Substitutions in a minibinder against Streptomyces RibD

The target was the riboflavin biosynthesis protein RibD from Streptomyces, possibly a single domain of it.

Target sequence: MGYIASGISMSLDGFVTGPGPTRERPLGARGGALRRWLDEPMATGDRVLLAGMRARTGAVVMGRNGYAPYEGGTAGPLGPTPCVVLTHTPPKPDEVGAPEVFTFVTGGIGEALERAGELAGGKDVVLHGASPVQQALRAGLVDELCVSLTPVILGSGTRLFDNLEGVHVQLERLQVVMSPGVTHLRFLVSR

Starting binder sequence: MRRVEIYIDGEPAEDAPNRDNLEWIARAMEAAGVTEATIIDADGERLRLRLEVEGDRLILHVQRL

Co-folded model of the target and the binder:
């Protein structure tokens, strides 16, 4: 199995959404600033990093909130790339628009990562969203932590680094890629 | 998958301590269709990168700035 890694845009003050995220507004109020760096034309370094992350990704793990924007749709966030959705309330089969892409598990982050590893075909498993990252960090299952740090202070929303009481993790900086709209940071998680 | 070869300032660098990160970058440049880039490595050093594809080889030329 490849690495278990994050891949997420974050404000300087640690938020991955603004307040009040919904299915229709998954980044919440003012959260669009977190994704500005993806506007065309993209800076060359941003294109390289995004392409590299996608090329390494064999499966995605997300929570129910991460799934909501794709509910009833024909693909996941990386098109046909397998997605494992960790939820206590899986949708009915006839509500899933892309059943060949989405697998639902109810047994916790360990089960989700094991299933995603099987689907990943030797490539990496990417954690999508704050909750899967937090759960995997608490379980000691994160190999790489990758954040796209944006030059914005949101003041409120969903914190990436929350619910980590008693977790102490050392990070080794592997890579920095900078552009005017974002700084991409890749860290190895020491255990 | 193409075999990655790495040169730093013109010298072969297959045993460089940052080889895995350079290989990651070479494959990312290939996926993006990018043949030149500048990055900052884990030690804060600025690197100019040039990617060359030759058959089944992916050749990354690294110039420390």

Every structure described here, and every gain, loss or lack of change, was estimated by computation rather than measured.

The starting binder served as the first template. Its variant with N21V and W24Y, both in the first helix, underperformed by a wide margin in silico. Binder N21 had formed hydrogen bonds with the target's R186 and the backbone of L174, while binder W24 had lain against target L49, G52, M53, R56, Q175 and R186. The variant could not be placed reliably on the target. Valine has no polar side chain and tyrosine has a smaller ring system than tryptophan, so either substitution could have been responsible.

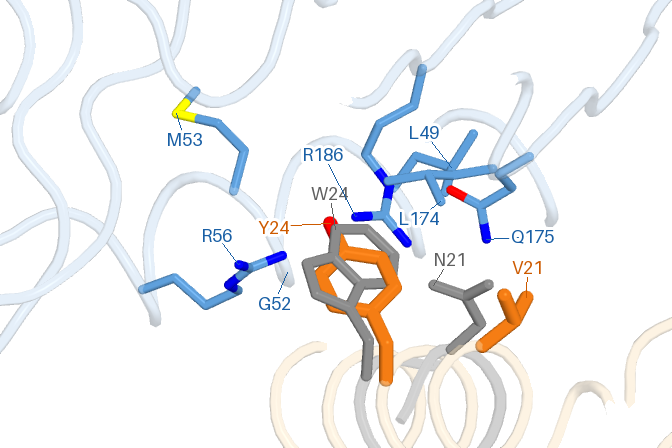
Binder W24Y and N21V with target L49, G52, M53, R56, L174, Q175 and R186, with old side chains in gray, new ones in orange and target residues in blue. Only one of the repeated predictions is pictured each time, with dashes for its possible hydrogen bonds; the text follows the consensus of the predictions, so the two can differ.

Together, A37L, I40V and D43V outperformed the template in silico. In the binder's second strand, A37 had made no lasting contact, whereas leucine reached T44 and V48 on a target helix. Further along that strand, valine at 40 only grazed target V176 and M178, where isoleucine had rested on M178. Loop position 43 brushed target R173 both before and after. The added hydrophobic contact at 37 was a plausible source of the gain, though it was not tested alone. This variant became the template.

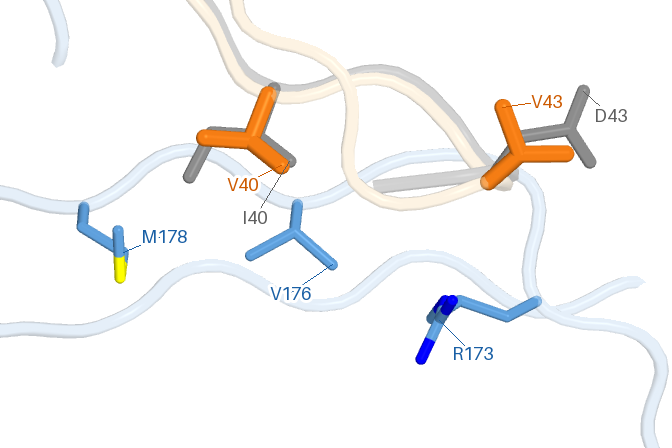
Binder I40V and D43V with target R173, V176 and M178.

W24R with L37M performed about as well as the template in silico. Arginine at binder position 24 still lay against target R56 and R186, despite sharing their charge, and formed a salt bridge with target E144, but it gave up the tryptophan's contacts with L49, G52 and Q175. Methionine at 37 kept target V48 and lost T44. The salt bridge may have offset the repulsion and the lost packing. Neither substitution was carried forward.

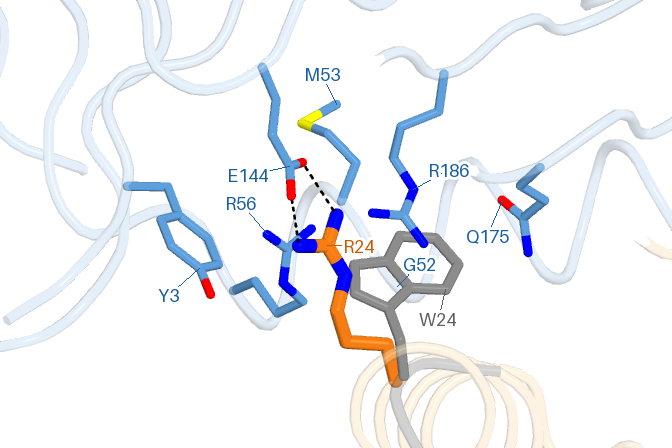
Binder W24R with target Y3, G52, M53, R56, E144, Q175 and R186.

D20R, in the binder's first helix, was expected to help. The aspartate had had no consistent partner, but the longer arginine lay against target Y3 and hydrogen-bonded to it. Elsewhere, binder V40 gained a backbone-to-backbone hydrogen bond with target V176, the kind of bond that pairs neighboring strands. The benefit could have come from Y3, from this closer pairing or from both. R20 joined the template.

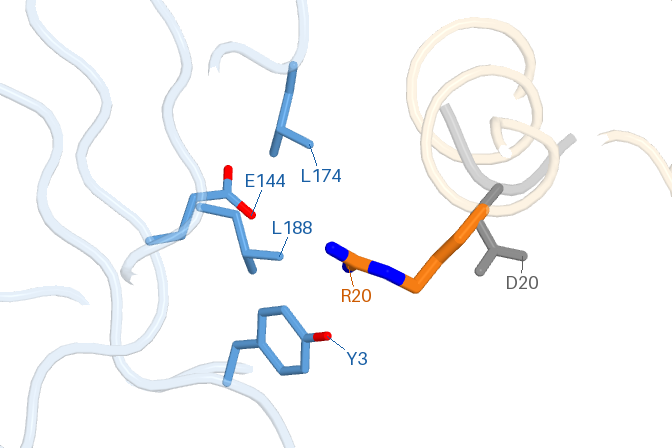
Binder D20R with target Y3, E144, L174 and L188.

The variant with I39N and V40S, adjacent in the binder's second strand, underperformed in silico. I39 had packed against target V177, and V40 had both touched target V176 and bonded to its backbone. The polar replacements only skimmed that strand, and the backbone bond disappeared. Target Q175 also traded its contact with binder W24 for one with I25. Isoleucine and valine favor strand conformations and suit a valine-rich surface, so the pair probably weakened both properties.

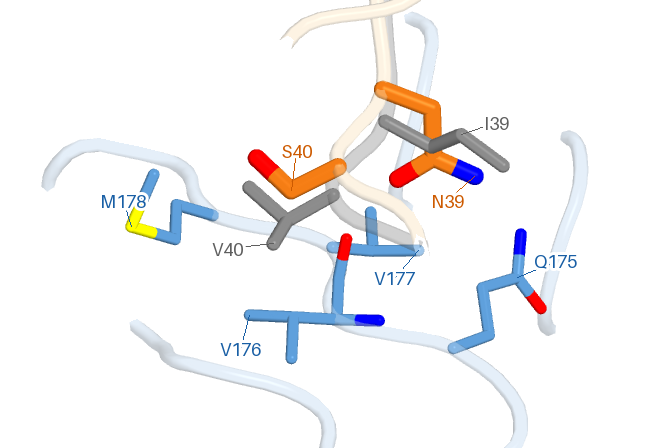
Binder V40S and I39N with target Q175, V176, V177 and M178.

W24A combined with D41T was expected to hurt severely. Alanine retained none of the tryptophan's broad contact with the target, and threonine lost the light touch that binder D41, in the second strand, had made with target R173, L174 and Q175. The damage spread: binder R20 no longer rested on Y3, and the hydrogen bonds from binder N21 to the L174 backbone and from V40 to V176 were lost. Removing so large a side chain was an obvious suspect, but D41T could also have contributed.

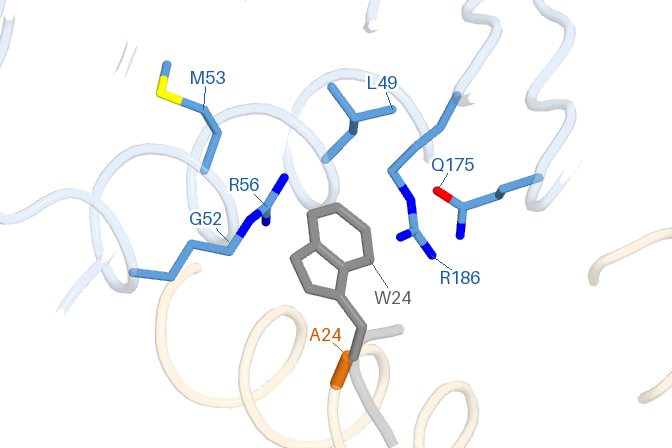
Binder W24A with target L49, G52, M53, R56, Q175 and R186.

A variant carrying I25V, M29T and D41S fell far below the template in silico. In the binder's first helix, valine at 25 lost isoleucine's slight contact with target V48, and threonine at 29 only brushed V48, which methionine had packed against. Serine at 41 had no regular contact, and binder W24 came away from target Q175. Thinner cover over V48 may have mattered, as may two beta-branched replacements in a helix, but neither could be separated from the loss of D41.

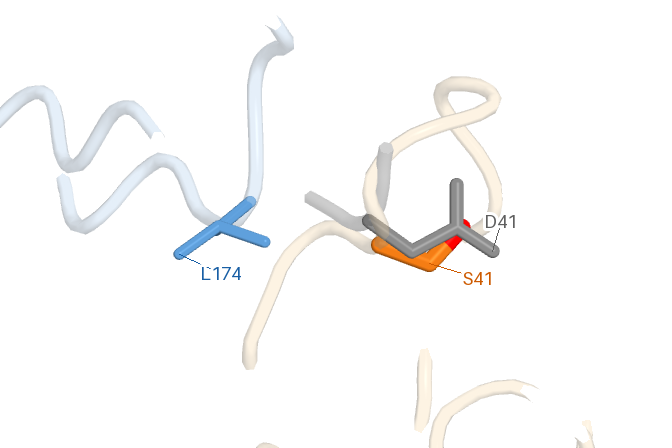
Binder D41S with target L174.

On its own, N21Q was expected to hurt. Glutamine still touched target L174 but lost the asparagine's hydrogen bonds to the L174 backbone and to R186. A new salt bridge between binder R20 and target E144 did not make up the difference. The two side chains carry the same amide, so the result suggested that reach mattered here, with one extra methylene putting the amide out of position.

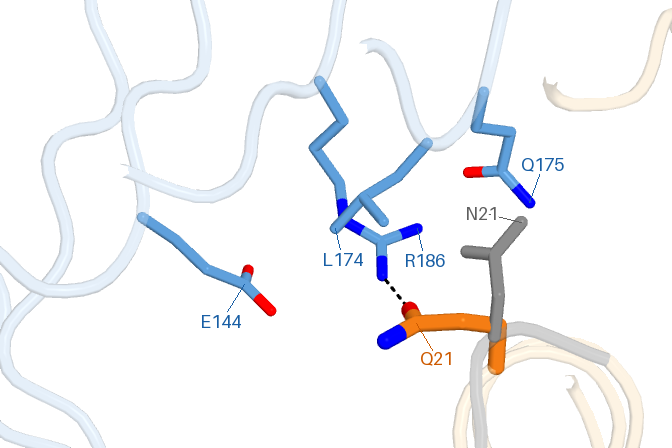
Binder N21Q with target E144, L174, Q175 and R186.

With W24E and V40M, the binder underperformed heavily in silico. Glutamate at 24 formed a salt bridge with target R186, but it sat near the like charges of target D124 and E144 and lacked the tryptophan's packing. Methionine at 40 kept the backbone bond to target V176 without packing against it. Binder R20 exchanged its hydrogen bond to Y3 for a salt bridge with D124, and binder N21 lost its bond to the L174 backbone. The target offered both charges around position 24, so a charged residue there apparently met repulsion along with attraction.

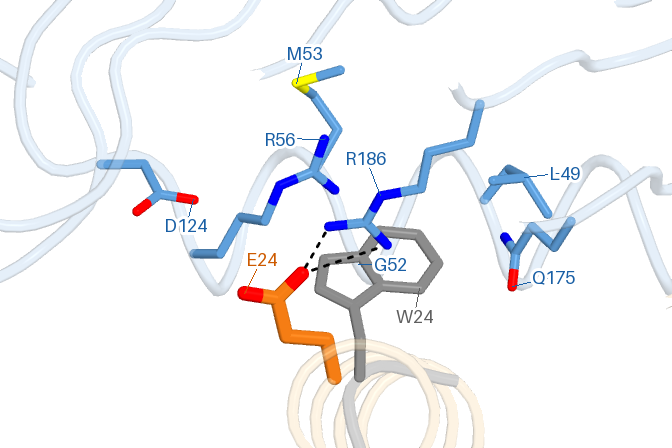
Binder W24E with target L49, G52, M53, R56, D124, Q175 and R186.

R20M and V40P together were expected to hurt. Methionine at 20 hardly reached target Y3 and could not replace the arginine's hydrogen bond. Proline at 40 touched target M178, but the backbone bond to V176 was gone, consistent with proline having no amide hydrogen and fitting poorly into strands. Binder A42 also lost contact with target L174, although binder W24 picked up M53. Disturbed strand pairing was a likely cause, with the share of R20M unresolved.

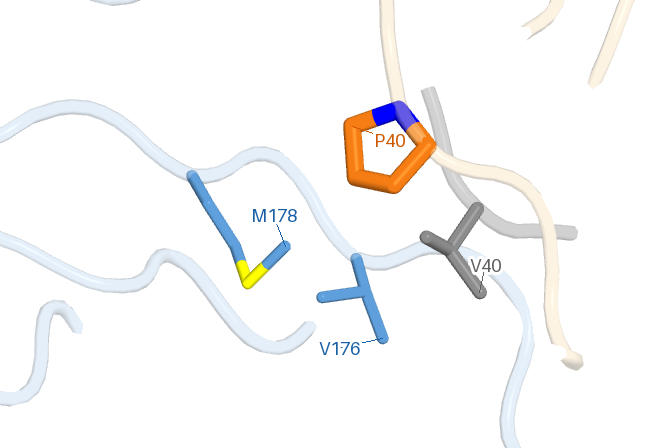
Binder V40P with target V176 and M178.

Next, N18D with V40I outperformed the template in silico. Binder loop position 18 had no persistent target contact with either side chain. The restored isoleucine at 40 kept the backbone bond to target V176 and spanned both V176 and M178. Binder I39 gained contact with target Q175, and the backbone of binder N21 bonded to Q175, while N21's earlier hydrogen bonds and the bond from R20 to Y3 were lost. Fuller packing along the strand may explain the gain, though an indirect effect of D18 remained possible. Both substitutions entered the template.

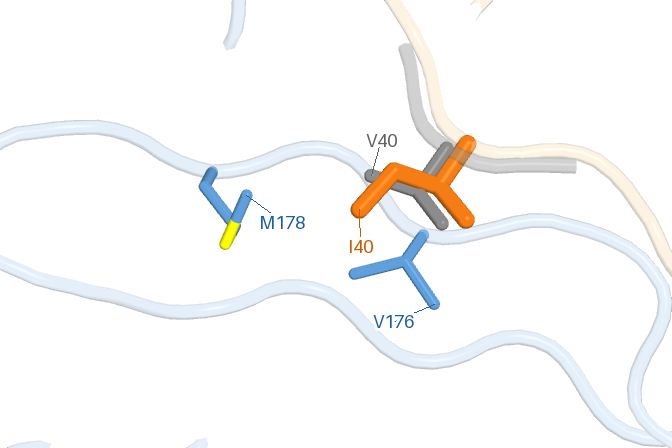
Binder V40I with target V176 and M178.

Pairing N21Q with A28I was expected to hurt badly. In the template, binder N21 had touched target L174 and bonded to Q175, and A28, in the same helix, had sat against target V48. No dependable bound arrangement emerged for the variant. N21Q alone had cost less on an earlier template, which hinted that isoleucine was too bulky for the space between the two helices, though the changed template made that comparison loose.

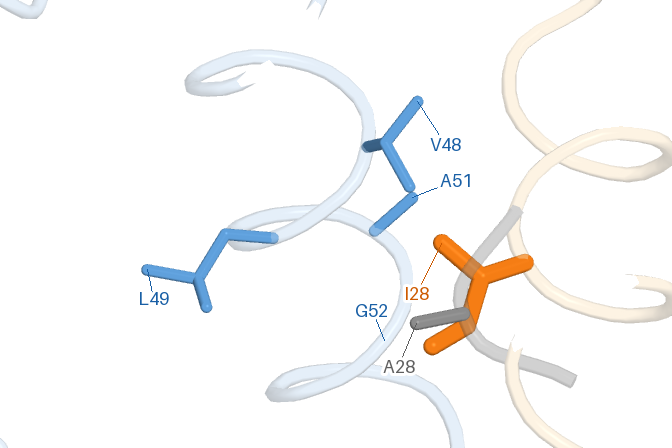
Binder A28I with target V48, L49, A51 and G52.

The combination of M29D, D41F and A42L greatly underperformed in silico. Binder M29 had covered target V48, the backbones of D41 and loop residue A42 had bonded to target R173, and A42 had also touched L174 and paired with its backbone. The variant's position on the target was too uncertain to give new contacts. A charge beside hydrophobic V48, or two bulky side chains at a close backbone contact, could each have accounted for this.

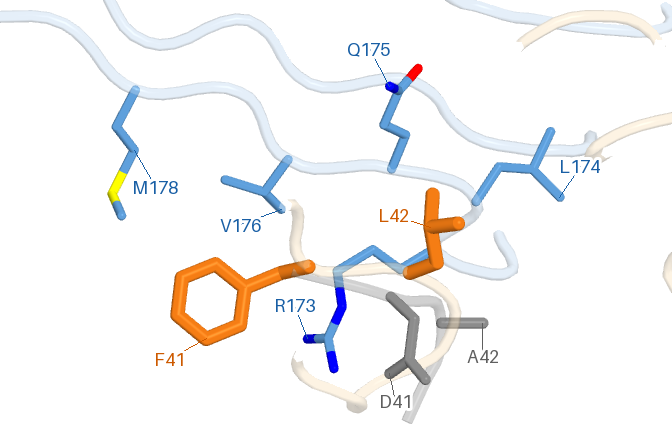
Binder D41F and A42L with target R173, L174, Q175, V176 and M178.

R20D with A28S was expected to help. Serine at 28 stayed against target V48 and added a hydrogen bond to target R56. The return to aspartate at 20 gave up the remaining contact with target Y3. Binder N21 regained its bond to R186, while binder W24 lost contact with G52, A32 with R47, and D41 its backbone bond to R173. A small hydroxyl able to reach R56 was an attractive explanation, but it was not isolated. Arginine at 20 had helped earlier and was evidently dispensable in this setting. The variant became the template.

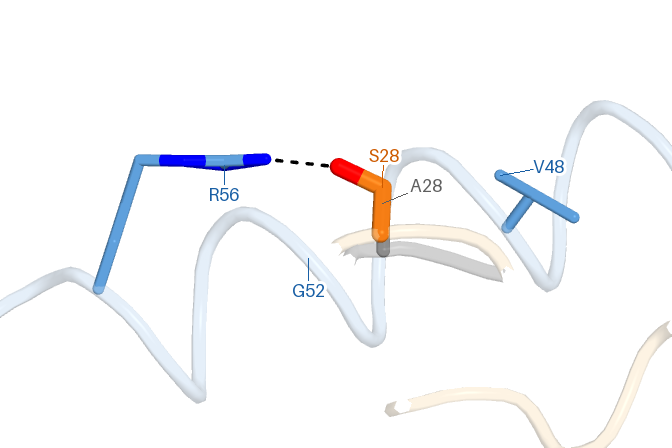
Binder A28S with target V48, G52 and R56.

S28W and D41I produced a variant that trailed the template by a long way in silico. Binder S28 had fitted against target V48 and bonded to R56, while D41 had only skirted target R173 and L174. The variant had no trustworthy placement. Tryptophan probably could not fit where alanine and serine had, but the simultaneous replacement of D41 prevented a firm conclusion.

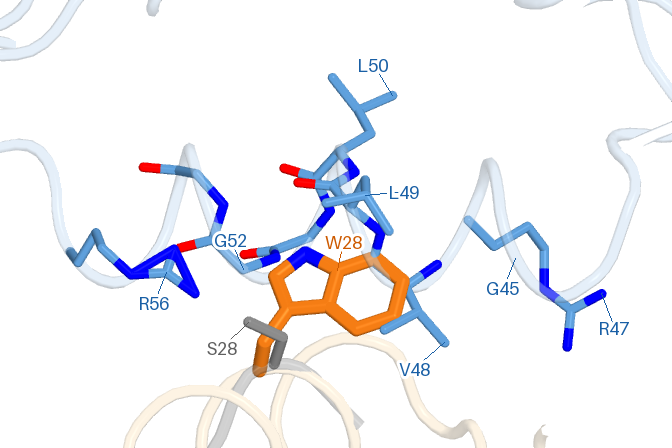
Binder S28W, with the variant laid onto the earlier design's pose, beside target G45, R47, V48, L49, L50, A51, G52, M53 and R56.

The single substitution D41W was expected to hurt greatly. The tryptophan settled against target Q175, and binder W24 and L37 gained contacts with Q175 and T44, respectively. However, binder N21 lost its backbone bond to Q175, and binder I39 came away from Q175 and V177. The large ring seemed to shift the binder along the target strand. Although the aspartate itself made little contact, position 41 was clearly sensitive.

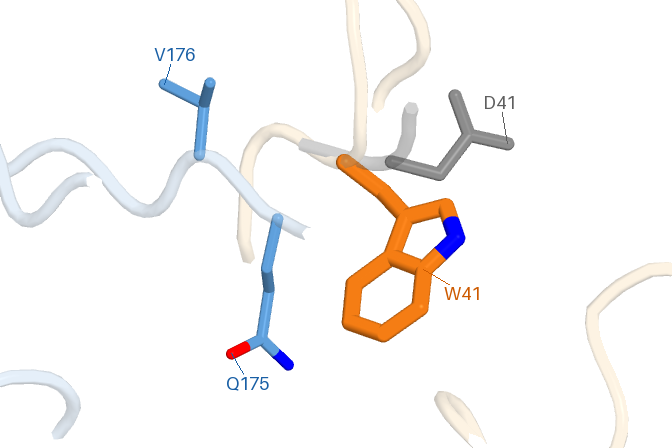
Binder D41W, with the old binder laid onto the new pose, beside target Q175 and V176.

I25G, S28E and A32S, all in the binder's first helix, underperformed sharply in silico. The original residues had all faced target V48, I25 only lightly, and S28 had also bonded to target R56. The variant yielded no credible complex. Glycine tends to destabilize helices, glutamate brought length and charge to a seemingly tight site, and serine made position 32 more polar, so there were several possible causes.

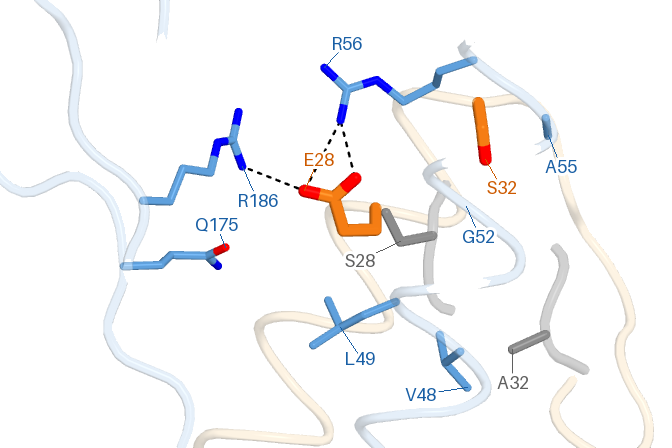
Binder S28E and A32S with target V48, L49, G52, A55, R56, Q175 and R186.

G44W, at the binder's third strand, was expected to do substantial harm. Glycine had just grazed target R173, and tryptophan found no stable partner. Binder I39 lost contact with target V177, I40 lost M178, and A42 lost its backbone bond to R173. Direct contacts at 44 did not explain this. The glycine may have allowed a turn after the second strand that tryptophan could not adopt.

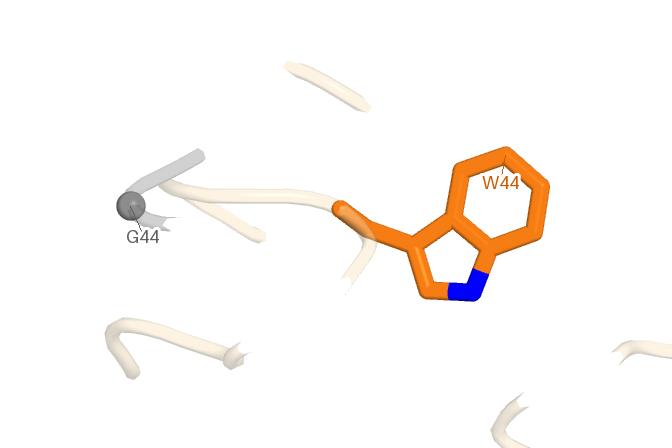
Binder G44W, with the old binder laid onto the new pose and no target residue close enough to be drawn.

The best design overall was the template produced by R20D and A28S. It differed from the start by N18D, A28S, A37L and D43V, since positions 20 and 40 had returned to their original residues. It far outperformed the starting binder in silico, and its interface was predicted with confidence.

Final binder sequence: MRRVEIYIDGEPAEDAPDRDNLEWIARSMEAAGVTELTIIDAVGERLRLRLEVEGDRLILHVQRL

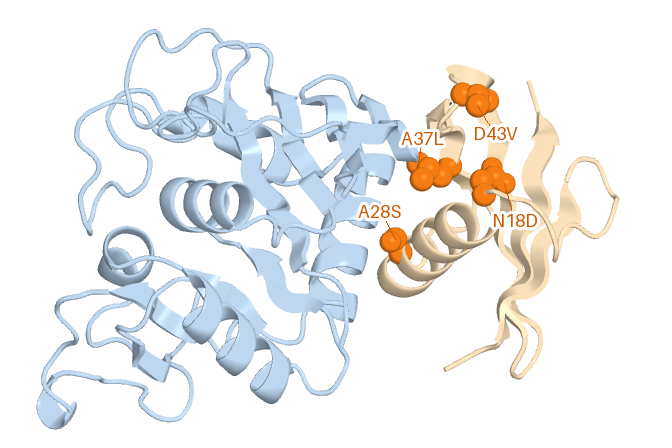
The whole final complex, with the target in pale blue, the binder in pale orange and the side chains that differ from the start as orange spheres.

The predictions favored a binder that engaged both the target helix around V48 and the target strand from R173 to M178. On the helix side, they favored nonpolar cover from binder M29, A32, V34 and L37 around V48, with A31 against target A51. Position 28 did best with a small residue, and serine also reached target R56. Every variant with a larger residue there fared far worse, though each carried other substitutions. Binder W24 lay across target L49, R56 and R186, and among its replacements only arginine appeared in a variant that held level.

On the strand side, the predictions favored isoleucines at binder positions 39 and 40, against target V177 and M178, with backbone bonds from binder I40 and A42 to target V176 and L174. They preferred the short amide of binder N21, within reach of target R186, to glutamine. They argued against polar residues or proline in the 39–40 stretch and against bulk at binder positions 41 and 44. Every variant that replaced D41 fared far worse, so keeping D41 and G44 was the safer predicted choice, however little they touched the target.